Q: What is the target?

A: It is methylated-DNA--[protein]-cysteine S-methyltransferase, a DNA repair protein, from unclassified Candidatus Micrarchaeota. The sequence may be one domain of it.

Target: MAGEFEENVFSACAQIERGRVSTYMDIAKAIGRPGAARAVGNVLNKNRKKSVPCHRVVRSEGRVGGFAKGGRERQRMLGKEGIETRKGRIVDFGGRFRRLRCIFK

Q: The starting antibody Fv is: VH: EVQLVQSGAEVKKPGESLKISCKGSGYTFTSYFLGWVRQMPGKGLEWMGIIFPYGSKTRYSPSFQGQVTISADKSISTAYLQWSSLKASDTAMYYCAREGSYRDDAALDIWGQGTMVTVSS VL: DIQMTQSPSTLSASVGDRVTITCRASQSISSYLAWYQQRPGKAPKLLIYKASSLQSGVPSRFSGSGSGTEFTLTISSLQPDDFATYYCQHANPDILPLTFGQGTKVEIK

Where does it sit?

A: It covers a helical face around Ser11, Ala14 and Gln15, the loop carrying Glu17, and the tail from Arg98 to Lys105. All structures and binding effects here are computed, not measured. Antibody residues are prefixed H: (heavy) or L: (light), target residues have no prefix, and numbering is sequential along each chain.

Q: The first trial pairs H:Tyr54Phe with H:Asp109Glu. H:Tyr54, in CDR-H2, rests against Phe10, Ser11, Ala14 and Val52, while H:Asp109, in CDR-H3, has no lasting target contact. What happens?

A: The pair is predicted to boost binding and becomes the parent sequence. H:Phe54 keeps those neighbors and adds Ser51, while H:Glu109 stays off the target. Shedding a hydroxyl may suit this largely nonpolar patch, though the two mutations cannot be separated.

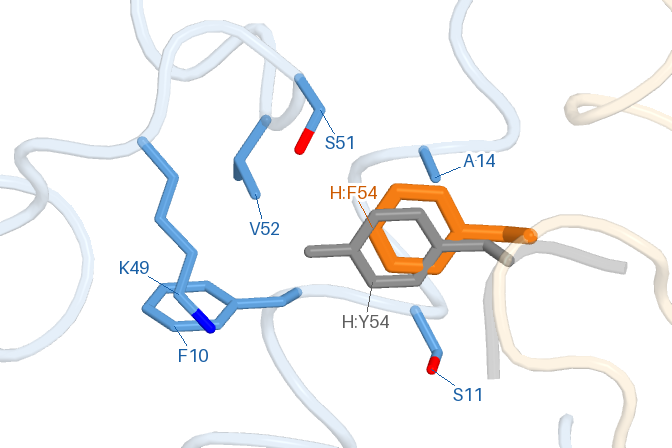
H:Tyr54Phe beside Phe10, Ser11, Ala14 and Val52, with the old side chain gray, the new one orange and target residues blue. In every panel, a dashed line is a polar contact in that particular model; a bond that most other predictions lack is treated as absent in the text.

Q: What about H:Tyr27Leu, H:Phe33Glu and H:Phe54Leu? In CDR-H1, H:Tyr27 grazes Glu17 and H:Phe33 lies against Arg101, Ile103 and Phe104. H:Phe54 covers the helical patch.

A: They are predicted to diminish binding greatly, so the parent sequence stays. No reliable pose emerges. Removing three rings, and placing a charge beside hydrophobic Ile103 and Phe104, probably costs too much packing.

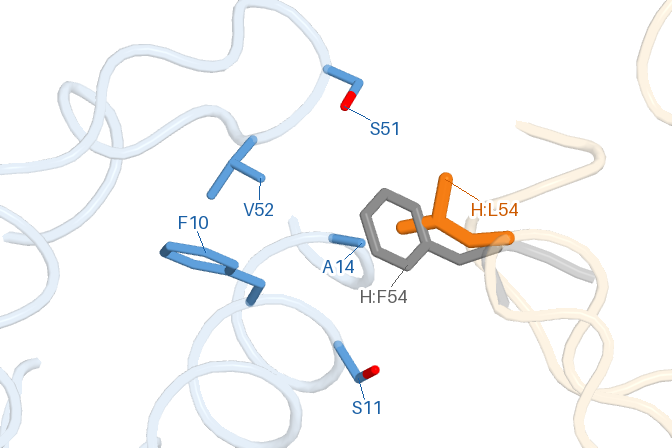
H:Phe54Leu, overlaid on the earlier pose, near Phe10, Ser11 and Ala14.

Q: And H:Phe52His alone? This CDR-H2 ring touches Ser11 and Gln15.

A: It is predicted to boost binding and is carried forward. H:His52 packs against Ser11 and hydrogen-bonds to it. A smaller ring with polar nitrogens seems a better match for the serine hydroxyl.

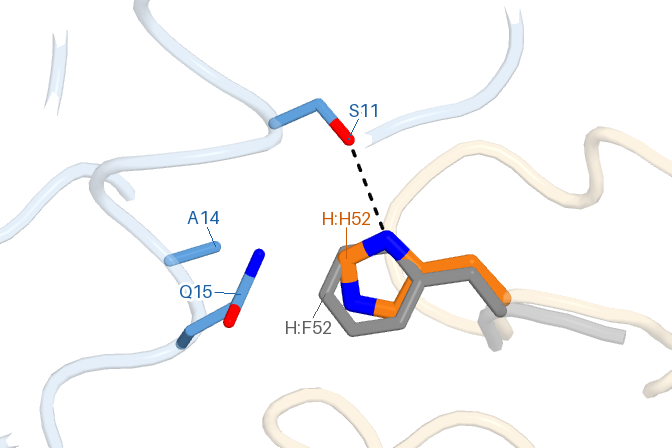
H:Phe52His with Ser11, Ala14 and Gln15.

Q: Next come H:Phe33Tyr, H:Tyr102Ser and H:Asp105Ser. H:Phe33 contacts Arg101 and Phe104. In CDR-H3, H:Tyr102 hydrogen-bonds to Arg20 and lies against it and Arg98, while H:Asp105 brushes Arg101.

A: This set is predicted to diminish binding and is dropped. H:Tyr33 keeps both partners, but neither serine holds a contact, and the bond from H:His52 to Ser11 disappears. Losing the broad H:Tyr102 ring is a plausible cause.

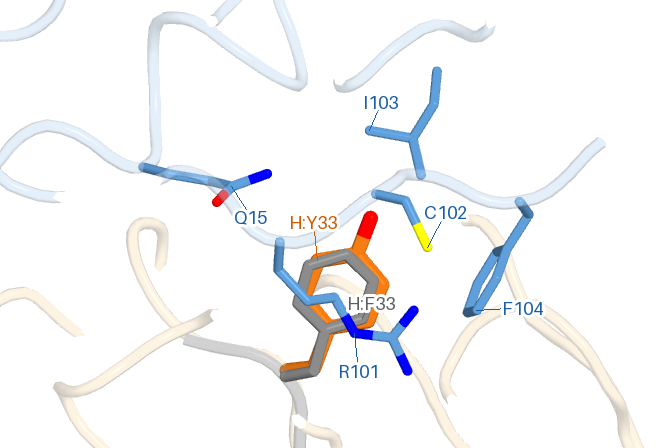
H:Phe33Tyr near Arg101, Ile103 and Phe104.

Q: How do H:His52Phe, H:Phe54Tyr and H:Ser101Arg fare? H:His52 bonds to Ser11, H:Phe54 touches Phe10, Ser11, Ala14 and Ser51, and H:Ser101, in CDR-H3, just reaches Arg98.

A: The combination is predicted to diminish binding sharply and is not kept. The antibody shifts, leaving H:Phe52 against Ile103 and H:Tyr54 against Glu7 and Ser11. H:Arg101 bonds to the Gln15 backbone, but H:Thr28 loses Glu17. The altered grip on the helix may outweigh the new bond.

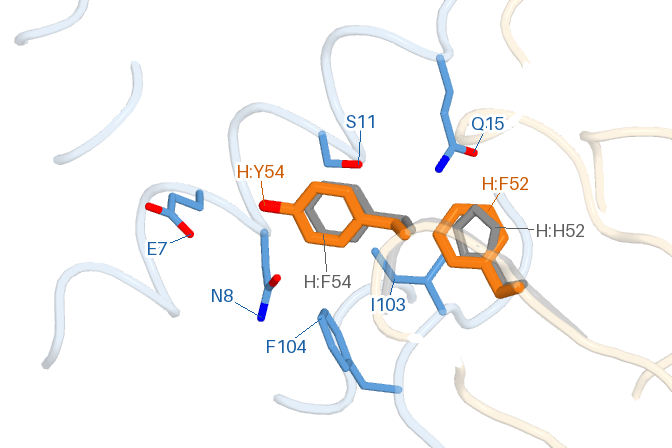
H:Phe54Tyr and H:His52Phe near Glu7, Ser11 and Ile103, with the old binder overlaid on the new pose.

Q: Suppose H:Ser101Arg comes with H:Asp104Glu. H:Ser101 skims Arg98, and H:Asp104 leans on Arg99.

A: Here the pair is predicted to diminish binding greatly, and the parent sequence stands. H:Arg101 forms a salt bridge with Glu17, and H:Glu104 forms one with Arg99. However, the pose moves, H:Thr28 loses Glu17 and H:Ser31 loses Gln15. The new charge pairs may come at the expense of CDR-H1.

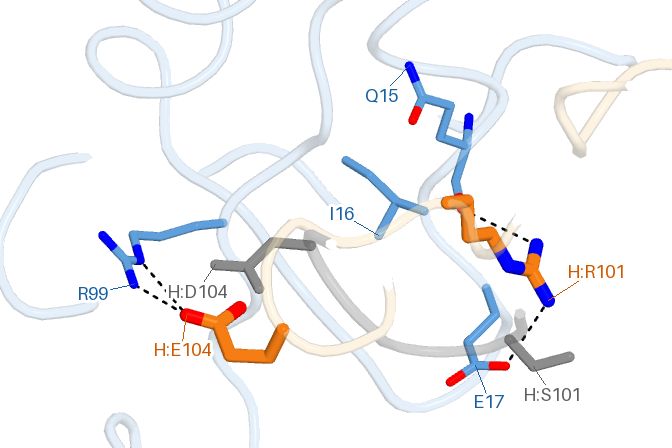
H:Ser101Arg and H:Asp104Glu near Gln15, Glu17 and Arg99, with the old binder overlaid on the new pose.

Q: What about H:Thr28Asp, H:Tyr32Arg and H:Ser101Arg? H:Thr28 and H:Tyr32, both in CDR-H1, hydrogen-bond to Glu17, and H:Ser101 skims Arg98.

A: Together they are predicted to boost binding, giving a new parent sequence. H:Asp28 and H:Arg32 make no stable contact. H:Arg101 takes over Glu17 with a salt bridge and bonds to the Gln15 backbone, while H:Gly100 gains a backbone hydrogen bond to the target's Arg101. Perhaps the new arginine helps only once CDR-H1 releases Glu17, but no trial tests it alone.

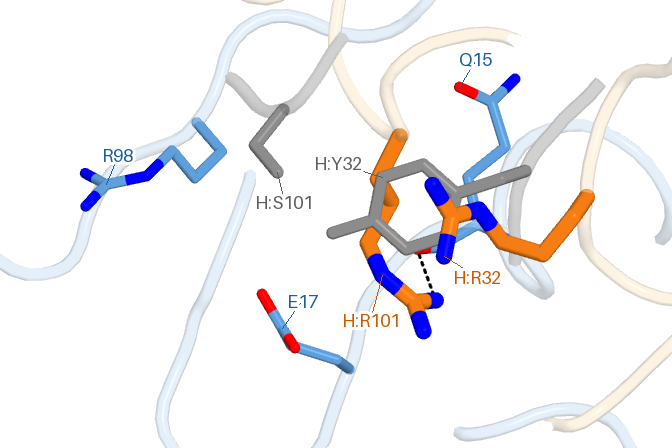
H:Ser101Arg and H:Tyr32Arg with Gln15, Glu17 and Arg98.

Q: Now consider H:Phe33Trp, H:Phe54Tyr and H:Arg101Glu. H:Phe33 touches Gln15, Arg101 and Phe104; H:Phe54 touches Phe10, Ser11 and Ala14; and H:Arg101 holds Gln15 and Glu17.

A: These are predicted to diminish binding heavily and are discarded. In a shifted pose, H:Trp33 bonds to Gln15 but leaves Phe104, and H:Tyr54 adds Val52. H:Glu101 only grazes Glu17. Replacing a salt bridge with two like charges probably contributes.

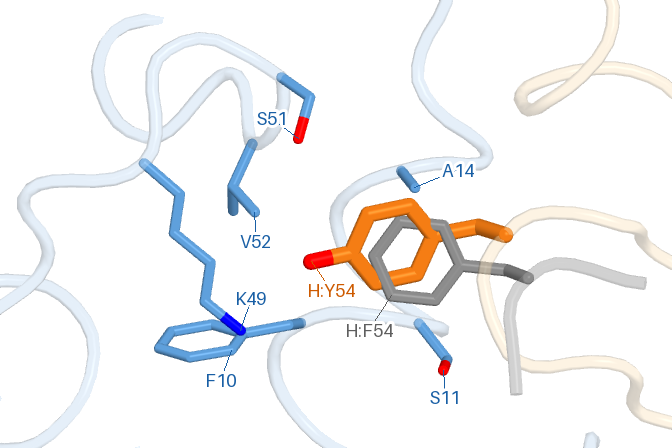
H:Phe54Tyr near Phe10, Ser11, Ala14 and Val52.

Q: What does H:Ser31Gly do? This CDR-H1 serine lightly touches Ala14 and Gln15.

A: It is predicted to leave binding about unchanged, so the parent sequence keeps serine. Glycine makes the same faint contacts, suggesting that the side chain adds little here.

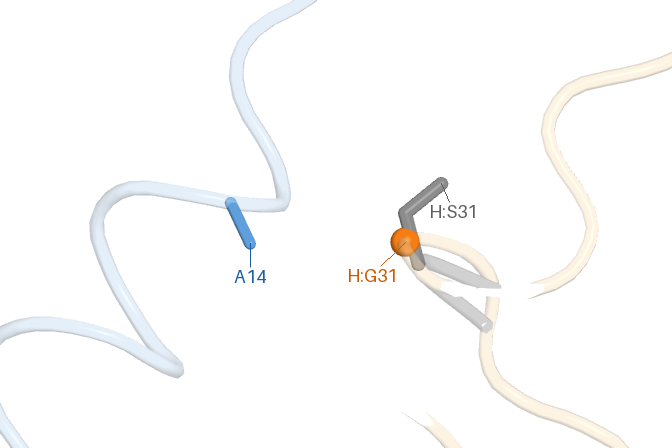
H:Ser31Gly beside Ala14.

Q: And H:Gly100Thr? The glycine's backbone hydrogen-bonds to the target's Arg101.

A: This mutation is predicted to diminish binding greatly and is rejected. H:Thr100 has no lasting contact, and its neighbors suffer too: H:Arg101 loses its bond to Gln15, H:Tyr102 leaves Leu100, and H:Arg103 loses its backbone bond to Arg99. A branched side chain probably disturbs a CDR-H3 shape that glycine allows.

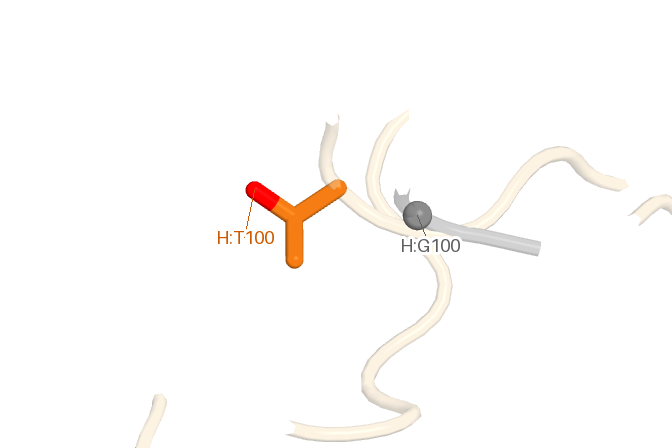
H:Gly100Thr, with no target residue close enough to draw.

Q: Another trial combines H:Phe54Tyr, H:Arg103Tyr and H:Asp104Glu. H:Phe54 sits on the helix. H:Arg103 pairs backbones with Arg99, despite their like charges, and H:Asp104 forms a salt bridge with Arg99.

A: The trio is predicted to diminish binding steeply, and none is kept. H:Tyr54 adds Val52, but H:Tyr103 merely brushes Arg98 and H:Glu104 hardly reaches Arg99. Losing both links to Arg99 seems to outweigh any relief from repulsion.

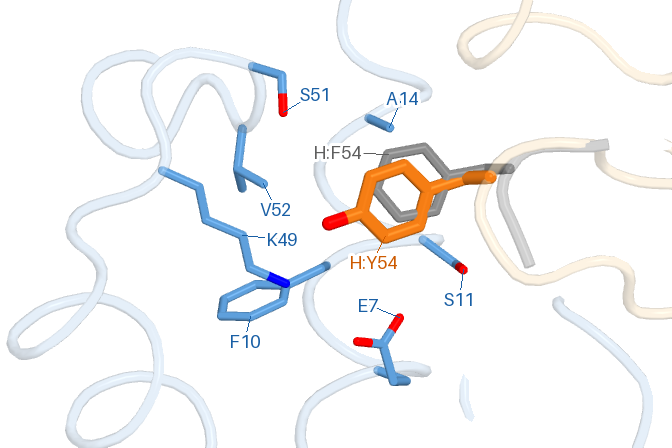
H:Phe54Tyr among Glu7, Phe10, Ser11, Ala14 and Val52.

Q: How about H:His52Leu with H:Phe54Trp? Both old residues touch Ser11, and H:Phe54 also meets Phe10 and Ala14.

A: They are predicted to diminish binding greatly, leaving the parent sequence in place. H:Leu52 makes only glancing contact with Ser11 and Ile103. H:Trp54 adds Val52, but L:Leu96 loses Phe104. Leucine may fit Ser11 poorly, or the larger ring may unsettle the interface.

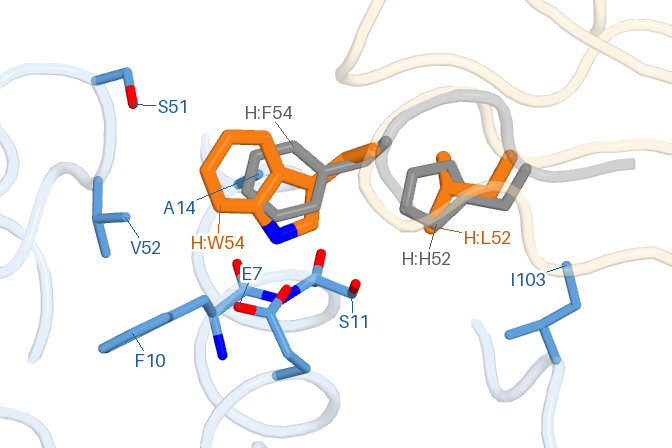
H:Phe54Trp and H:His52Leu near Phe10, Ser11, Ala14 and Ile103.

Q: H:Arg32Tyr, H:His52Phe and H:Phe54Tyr restore three starting residues. H:Arg32 has no stable contact, H:His52 touches Ser11, and H:Phe54 covers Phe10, Ser11 and Ala14. What follows?

A: The reversions are predicted to diminish binding sharply and are set aside. H:Tyr32 stays off the target, H:Phe52 spreads to Ala14, Gln15 and Ile103, and H:Tyr54 gains a backbone bond to Ser11. H:Arg59 loses its bond to Lys105, but the contacts do not readily explain so large a drop.

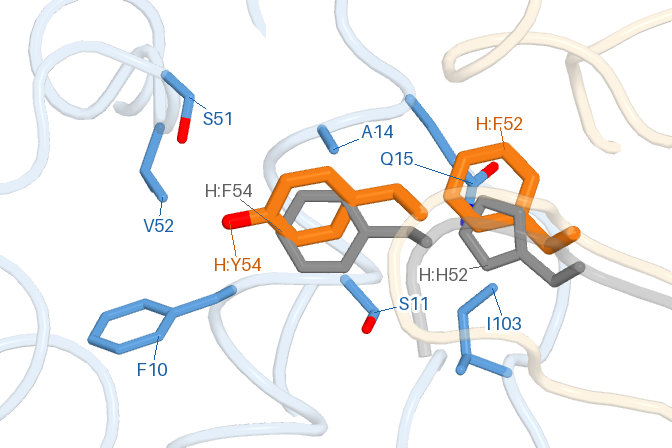
H:Phe54Tyr and H:His52Phe near Ser11, Ala14, Gln15 and Ile103.

Q: What of L:Pro93Leu? This CDR-L3 proline brushes Arg101 and Cys102.

A: It is predicted to diminish binding greatly, so proline stays. L:Leu93 presses on Arg101, but the pose shifts, H:Gly100 loses its bond to that residue, and H:Arg101 no longer packs against Glu17. Proline's compact, rigid ring may help keep the heavy chain seated.

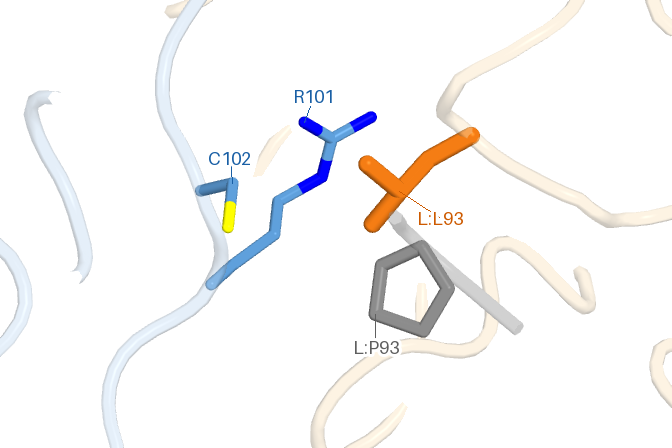
L:Pro93Leu beside Arg101 and Cys102.

Q: And H:Gly55Thr, H:Tyr102Arg and L:Asp94Ile? H:Gly55 skims Ser11, and L:Asp94 skims Cys102. H:Tyr102 hydrogen-bonds to Glu17 and lies against it, Arg98 and Leu100.

A: The set is predicted to diminish binding severely and is dropped. No dependable pose emerges, so the cause is uncertain. Arginine beside Arg98 could be repelled, and replacing glycine could strain CDR-H2.

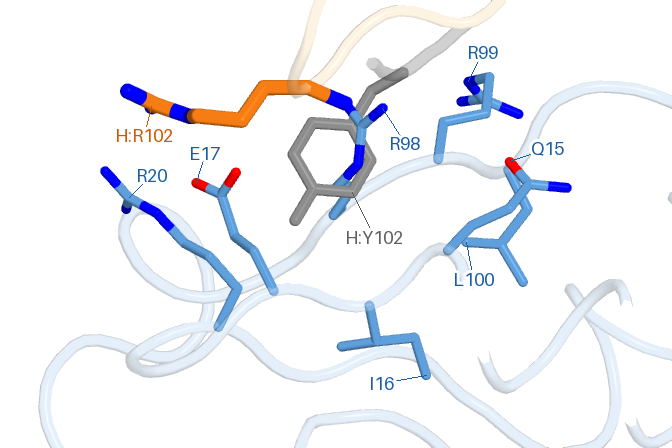
H:Tyr102Arg near Glu17, Arg20, Arg98 and Leu100.

Q: Which design comes out best?

A: The one carrying H:Thr28Asp, H:Tyr32Arg, H:Phe52His, H:Tyr54Phe, H:Ser101Arg and H:Asp109Glu. It is predicted to bind far better than the start, with a confidently modelled interface.

Best design: VH: EVQLVQSGAEVKKPGESLKISCKGSGYDFTSRFLGWVRQMPGKGLEWMGIIHPFGSKTRYSPSFQGQVTISADKSISTAYLQWSSLKASDTAMYYCAREGRYRDDAALEIWGQGTMVTVSS VL: DIQMTQSPSTLSASVGDRVTITCRASQSISSYLAWYQQRPGKAPKLLIYKASSLQSGVPSRFSGSGSGTEFTLTISSLQPDDFATYYCQHANPDILPLTFGQGTKVEIK

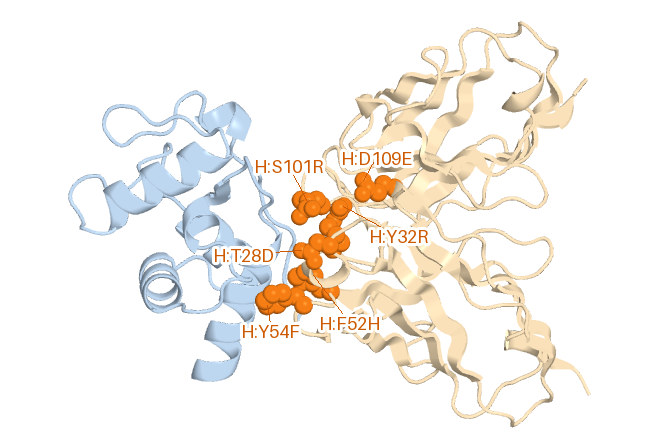
The final complex, with the target pale blue, the binder pale orange and the changed side chains as orange spheres.

Q: What does this target want from a binder?

A: On the helix, the predictions favor H:Phe54 over Phe10 and Ala14, with the polar ring of H:His52 beside Ser11. On the tail, they favor H:Phe33 against Arg101 and Phe104, with H:Ile50, H:Lys57, H:Arg59 and L:Leu96 also surrounding Phe104.

CDR-H3 supplies the charge pairs: H:Glu99 with Arg101, H:Asp104 with Arg99, and H:Arg101 with Glu17, the last favored only alongside H:Asp28 and H:Arg32. H:Tyr102 spans Glu17, Arg98 and Leu100, while H:Arg103 pairs backbones with Arg99.

The clearest things to avoid are threonine at H:100 and leucine at L:93, each tested alone. Combinations that remove interface rings, replace H:Phe54 or put an acid at H:101 also fare poorly. The predictions favor keeping the whole interface seated over adding any single contact.